Minibinder designs against an RNA polymerase sigma-70 region 4 domain-containing protein

The starting design is an 89-residue minibinder that lays three helices and a C-terminal tail against a sigma-70 region 4 domain-containing protein from Eubacteriales. All structures and binding effects described here are computed, not measured.

Target sequence: MSNTLNRIRKYRELLADINEIDIRIQELEEDILGISGQGMEERTGKTYKITSSVEQQAEKLIEKKEQLYREQIIKKRELKRIENAITILTEEERDIMQIVHIEHRKYYVVQEKLKLSYQRVKQLEKQAAKKMEKYIY

Starting binder: SSLTLRELLEMMNATEDSQERTHDAIEETEDGEELARLQRRQRLLGAIMSQQLEILEVFRAEAAARGDEAAKELEARIALDSEDAEAAQ

Predicted structure:
């Protein structure tokens, strides 16, 4: 299977990963807020070391959140590359990519929809992958 | 004897597996007689798949006659059985 098709087949995984990263960022934001509340409650001289540890813990969580944003940007760019590459296809080529490679369904599904032979579907698939190649490098 | 939906979908999966193997063999062969044999086989498999799809249309017409819920249930079953195993990862 071509590199282009392998990239397209990961479309749903990319979308799921982006959504999972959103959830993790929200959890980190809640954790960061919880730590801030602890710091305000422990503002006595005897809590000095505890406050410094709380500050170090918060800083670590903020760094993790920033790392997650950077990972998400990379995945979002990949998603846009796939979507953009699909826009240049004919309707038949688009149906093949969507059904077989994004939705991971058998070729007979697209054969039925387009009323095409297996060999013709494979020919169109190859033509489509070649067109998309320069946008999914 | 009557053909069940499950049996039809299993047969269609097997037919497509054969189409795939025949397609790959066509691309690898350099012998003219072998190529002609494989092309005839692919045409036969295509006719079998066309017949199977016609039977699937009968199942769809029957489900549609029962109503929207039956039609949705049929399409959900087809989607489940037509899912590529690699998608499960």
């Amino acid at each position: 299977m071509s590199n282009t098709l392998n990239r397209i087949r990961k479309y749903r995984e990319l979308l799921a990963d982006i959504n999972e990263i959103d959830i993790r960022i929200q959890e980190l934001e809640e954790d960061i807020l919880g730590i801030s509340g602890q710091g305000m409650e422990e503002r006595t001289g005897k809590t000095y070391k505890i406050t410094s540890s709380v500050e170090q813990q918060a800083e670590k969580l903020i760094e993790k959140k920033e790392q997650l944003y950077r990972e998400q940007i990379i995945k979002k760019r990949e998603l846009k590359r796939i979507e953009n590459a699909i826009t240049i296809l004919t309707e038949e080529e688009r149906d093949i990519m969507q059904i077989v490679h994004i939705e991971h369904r058998k070729y007979y599904v697209v054969q039925e929809k387009l009323k095409l032979s297996y060999q013709r579907v494979k020919q169109l698939e190859k033509q489509a992958a070649k067109k998309m190649e320069k946008y999914i490098y | 004897s009557s053909l069940t939906l499950r049996e039809l979908l299993e047969m269609m999966n097997a037919t497509e597996d054969s189409q795939e193997r025949t397609h790959d063999a066509i691309e690898e062969t350099e012998d003219g007689e072998e190529l002609a044999r494989l092309q005839r086989r692919q045409r036969l498999l295509g006719a079998i798949m066309s017949q199977q799809l016609e039977i699937l249309e009968v199942f769809r017409a029957e489900a549609a006659a029962r109503g929207d819920e039956a039609a949705k249930e049929l399409e959900a079953r087809i989607a489940l059985d037509s899912e590529d195993a690699e998608a499960a990862q």

On binder helix 1, E16 hydrogen bonds to the backbone of target Y107 and Y108, while Q19 and H23 lie against target Y118. Helix 2 brings M49 to target Y108, and L53, E57 and R60 to target E112. S82, ending helix 3, and D84, in the tail, form backbone hydrogen bonds with the target's H104–K106 loop. Each design below changes the running best, initially this binder, and is compared with it.

With H23R and A87Q, computed binding goes down sharply. Binder H23 normally rests against target Y118, Q119 and K122 and hydrogen bonds to Q119, while A87 lies against target H104. The variant cannot be placed reliably, so its contacts are unknown. A long, positive arginine may fit poorly beside target K122, but this design cannot separate the changes.

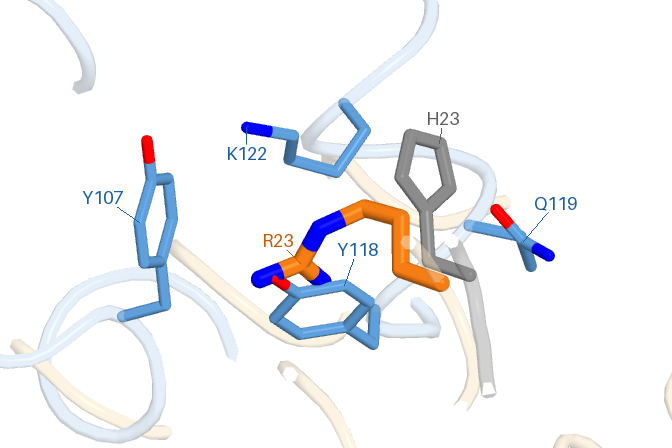
H23R laid onto the earlier pose near target Y107, Y118, Q119 and K122, with the old side chain gray, the new one orange and target residues blue. Dashes in these pictures mark polar contacts in a single prediction; the description keeps to bonds found in a majority of the models.

Q19E with D84E is predicted to bind about as well as the running best. Binder E19 still meets target Y118, and E84 keeps the salt bridge to target R9 and the backbone hydrogen bond to H104, although binder A87 loses touch with H104. Either acid appears able to serve at position 84.

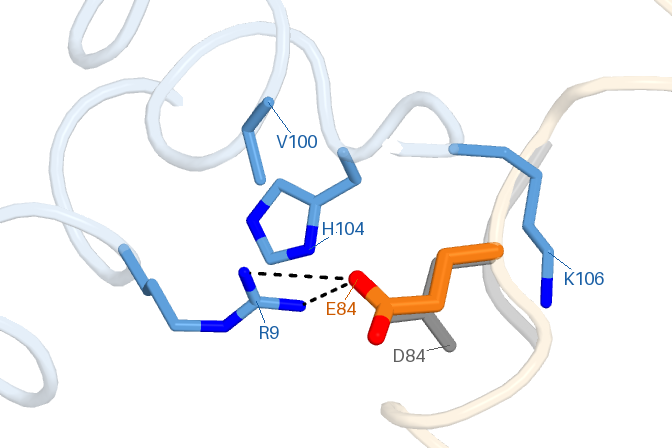
D84E with target R9, V100, H104 and K106.

E16K with E86R makes the design far less likely to bind, by the model. Binder E16 accepts hydrogen bonds from the target backbone, which a lysine side chain cannot do, whereas E86 has no stable target contact. No dependable pose emerges. The loss of E16 is a plausible cause, though both changes add positive charge to a binder facing a basic patch.

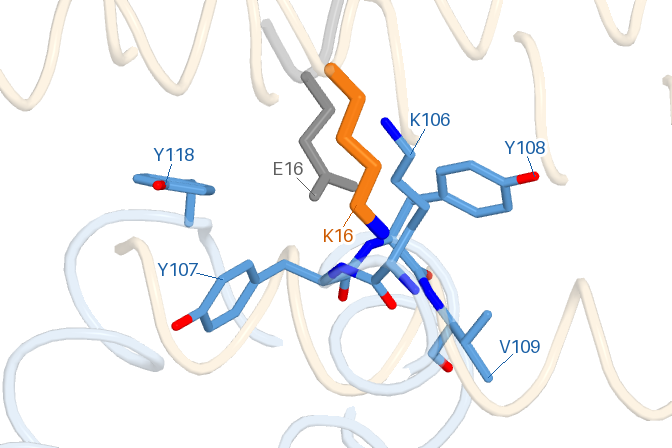
E16K laid onto the earlier pose near target K106, Y107, Y108, V109 and Y118.

A87Q alone leaves computed binding essentially unchanged. The glutamine lies against target H104 as the alanine does. This points to H23R as the likely source of the large drop when the two are combined.

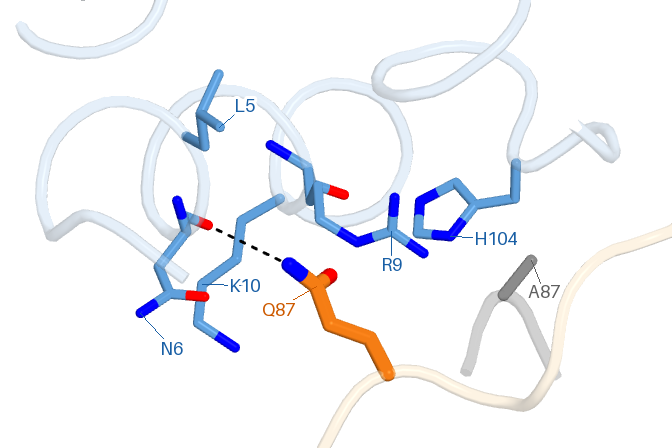
A87Q, with the old binder laid onto the new pose, near target L5, N6, R9, K10 and H104.

For L56E with E83Q, the predicted effect is neutral. Binder L56 only grazes target E112, and its replacement puts a like charge nearby. Position 83 stays peripheral, brushing target H104, R105 and K106 instead of R12 and H104. Binder N13 gains contact with target K106 and a hydrogen bond to Y108, and E16 now leans on Y108, without net benefit.

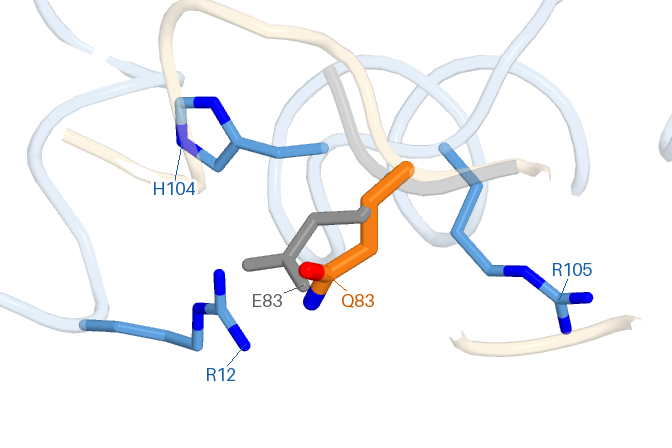
E83Q with target R12, H104 and R105.

The design carrying E16T and Q19V is predicted to bind much worse. Threonine is probably too short to reach the target backbone as binder E16 does, and valine shortens the side chain facing target Y118. Both branched residues also suit helices less well. The pose is too uncertain to interpret, but this is a second large drop involving E16.

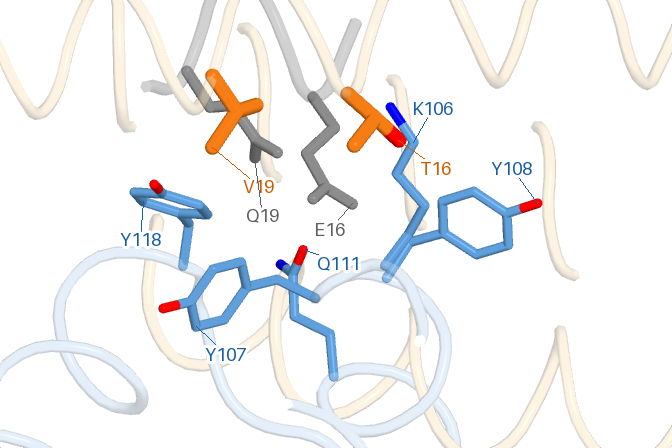
E16T and Q19V laid onto the earlier pose near target K106, Y107, Y108, Q111 and Y118.

D81Y with S82G has a strongly negative predicted effect. Binder D81 only skims target Y108, but S82 hydrogen bonds to target R105, pairs backbones with K106 and sits against K106 and Y108. The variant has no trustworthy placement. Glycine may loosen this anchor, or the bulky tyrosine may crowd it.

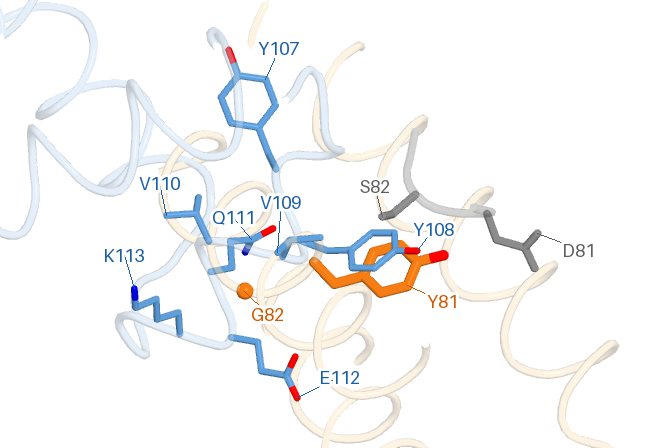
S82G and D81Y laid onto the earlier pose near target Y107 through K113.

A87T is about as likely to bind as the running best, by the model. Threonine keeps the contact with target H104 and adds a hydrogen bond to it. On a probably mobile tail, such a bond may be worth little.

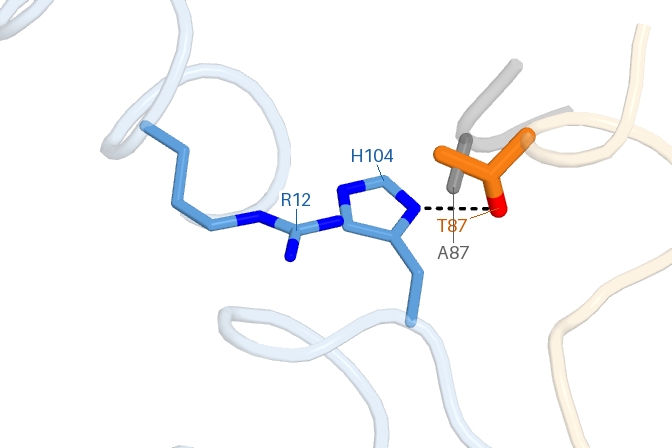
A87T with target R12 and H104.

Computed binding goes down with E20K and L53E. Binder position 20 only grazes target Y118 either way. Position 53 still meets target E112, now acid against acid, and binder A87 loses contact with target H104. Repulsion is conceivable, but neither change is isolated.

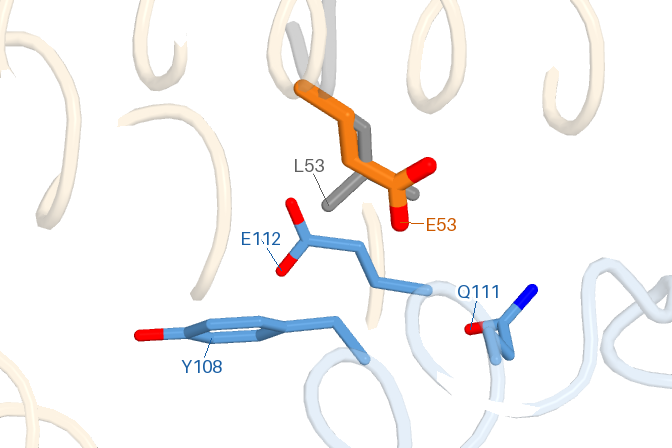
L53E with target Y108, Q111 and E112.

Q19N with E57G makes no real difference to predicted binding. The shorter asparagine still reaches target Y118, and binder N13 gains a hydrogen bond to target Y108. Glycine removes a like charge near target E112, but any relief may be offset by its cost to the helix.

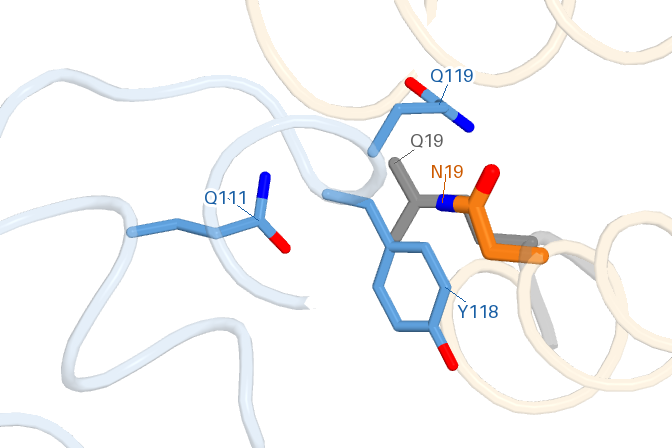
Q19N with target Q111, Y118 and Q119.

With E86L and A87E, computed binding holds level. Binder position 86 has no lasting target contact before or after, and position 87 lets go of target H104. That tail contact appears dispensable.

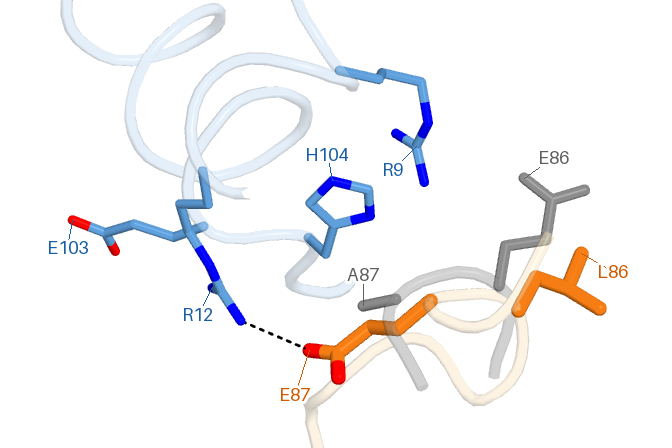
A87E and E86L with target R9, R12, E103 and H104.

L53E with E83S is predicted to bind much like the running best. Binder E53 again lies against target E112, while S83 brushes the target's H104–K106 loop. Binder N13 gains a hydrogen bond to target Y108, and E16 gains contact with that ring. An acid at 53 is therefore not always costly: either E20K contributes to the earlier drop, or E83S compensates here.

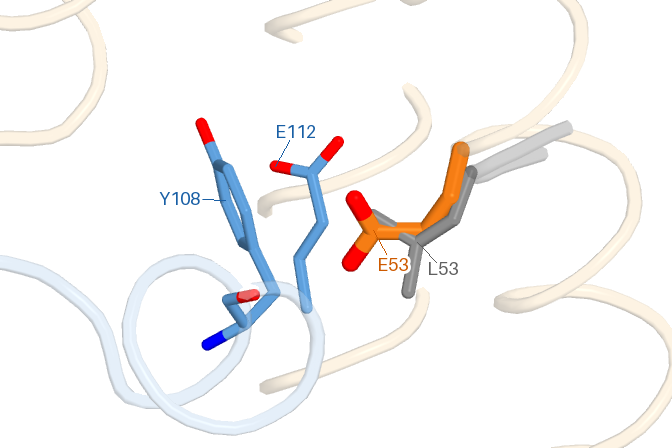
L53E with target Y108 and E112.

The predicted effect of D17Y with A79L is negligible. Binder position 17 gives up a faint contact with target K106, while the leucine sits more fully against target R105 than alanine does. Binder A87 gains a backbone hydrogen bond to target H104. These shifts may be minor or may cancel.

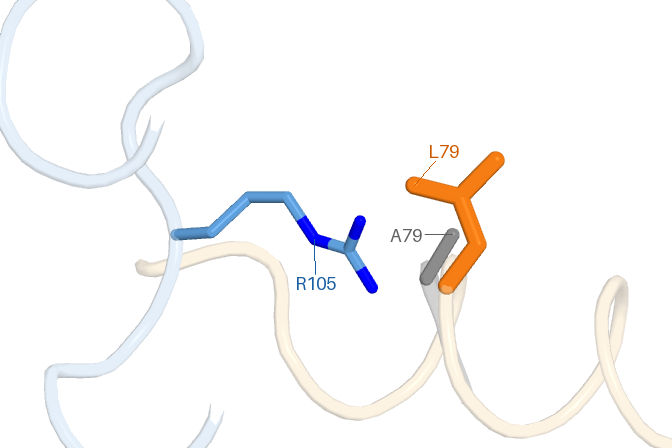
A79L with target R105.

L53F is predicted to bind better, and becomes the running best. Where leucine meets only target E112, phenylalanine spans Y108, Q111 and E112, and binder Q19 gains a hydrogen bond to target Q111. The broad ring likely covers surface that neither leucine nor glutamate fills. As the only change, it earns the credit.

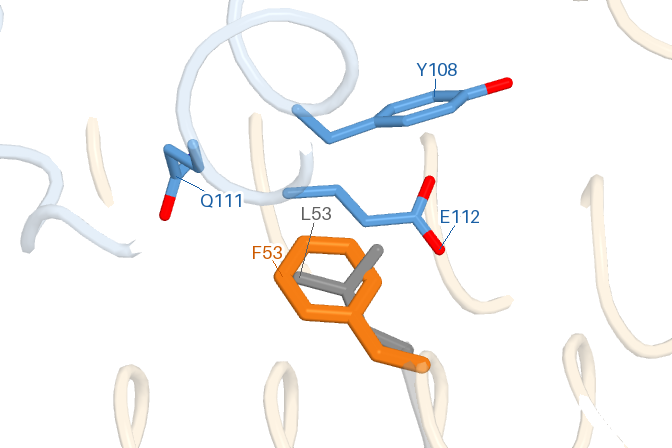
L53F with target Y108, Q111 and E112.

Adding A79V and E83L makes computed binding go up, and both are carried forward with F53. Binder V79 only skims target R105, as alanine does. L83 lightly touches target E103 through K106, where glutamate brushes only H104, and binder E86 gains contact with H104. Extra nonpolar surface by this loop may help, but such light contacts do not clearly explain the gain or assign it to either change.

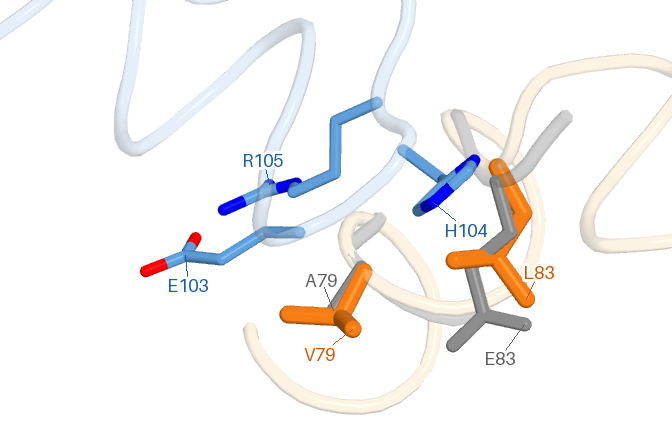
E83L and A79V with target E103, H104 and R105.

Q42M leaves the design no more or less likely to bind, by the model. Methionine keeps the contact with target Q119 but loses the glutamine's hydrogen bond to it, so that bond seems replaceable.

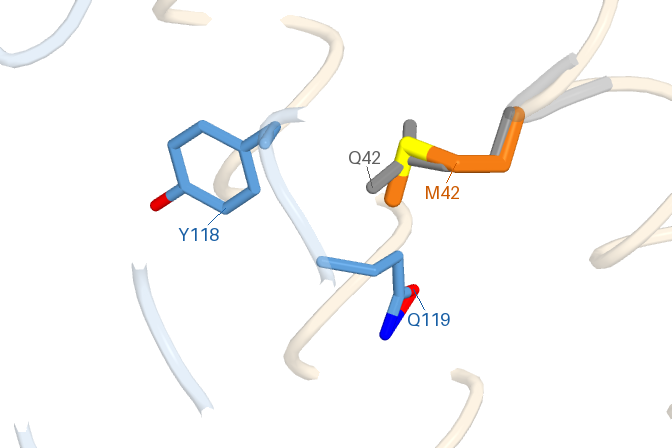
Q42M with target Y118 and Q119.

Computed binding stays about the same with I78V and E86D. Binder position 78 remains at the fringe of target R105. In the running best, E86 forms a salt bridge with target R9 and lies against H104; the shorter aspartate keeps only the bridge, which appears sufficient.

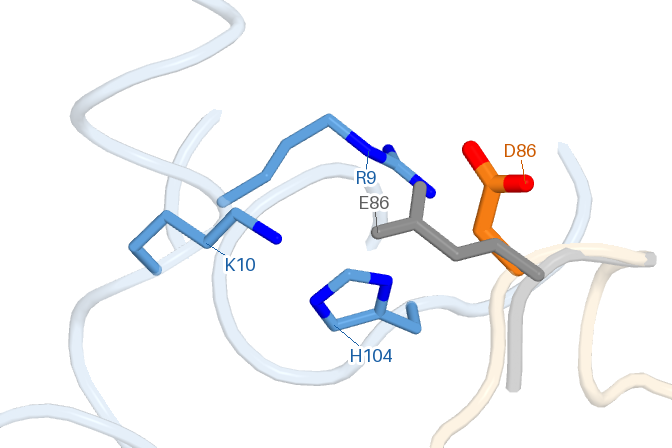
E86D with target R9, K10 and H104.

E20R has little predicted effect. Either side chain only grazes target Y118. Binder D17 loses the salt bridge it makes to target K106 in the running best, and D84 loses its packing against target H104, at no evident cost. A positive charge at 20 is tolerated in this background.

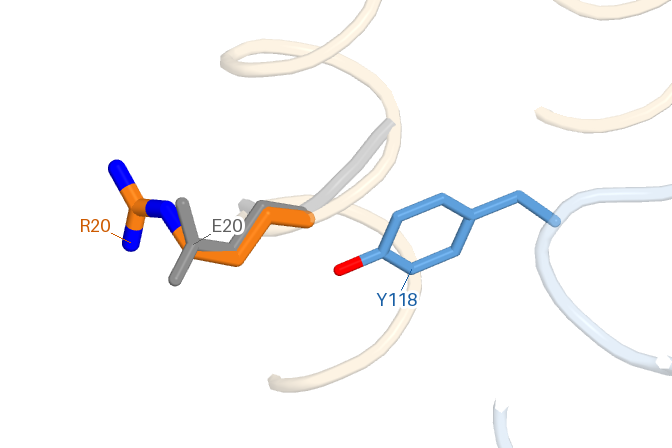
E20R with target Y118.

F53A with I78R is predicted to bind far worse. Alanine retains target E112 but gives up Y108 and Q111, and R78 loses the slight contact with target R105. The binder's D17 salt bridge to target K106 and Q19 hydrogen bond to target Q111 disappear, as does the like-charge pairing of E57 with target E112. Losing the ring is the likely cause, given the gain from L53F, though I78R may contribute.

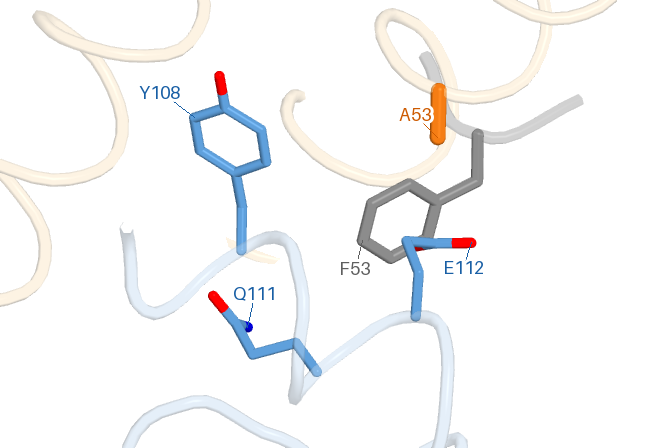
F53A with target Y108, Q111 and E112.

The best design overall carries L53F, A79V and E83L. It is predicted to bind far better than the start, with a confidently modelled interface.

Final binder: SSLTLRELLEMMNATEDSQERTHDAIEETEDGEELARLQRRQRLLGAIMSQQFEILEVFRAEAAARGDEAAKELEARIVLDSLDAEAAQ

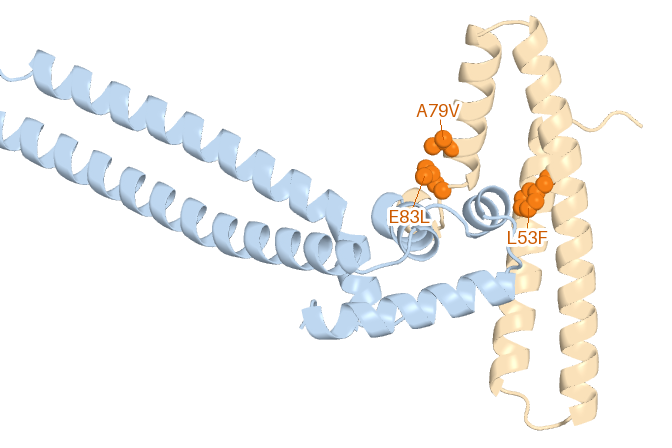
The final complex, with the target pale blue, the binder pale orange and side chains that differ from the start as orange spheres.

For this target, the predictions favor an aromatic ring at binder position 53, covering target Y108, Q111 and E112; this is the only gain traced to a single change. They favor keeping E16 as a hydrogen-bond acceptor for the backbone of target Y107 and Y108, H23 against target Y118, Q119 and K122, and S82 against the target's R105 and K106. The evidence for these three comes from paired changes and is strongest for H23. Nonpolar V79 and L83 are favored together, and either acid at 84 keeps the bridge to target R9. Binder M12 and M49 against target Y108, and the R60 salt bridge to target E112, persist but are untested.

Position 19 accepts several polar side chains, and 42 and 87 tolerate substitution, but an added hydrogen bond or a removed like charge does not by itself promise better predicted binding. The predictions argue against arginine at 23, lysine or threonine at 16, the D81Y and S82G pair, and shrinking 53 to alanine.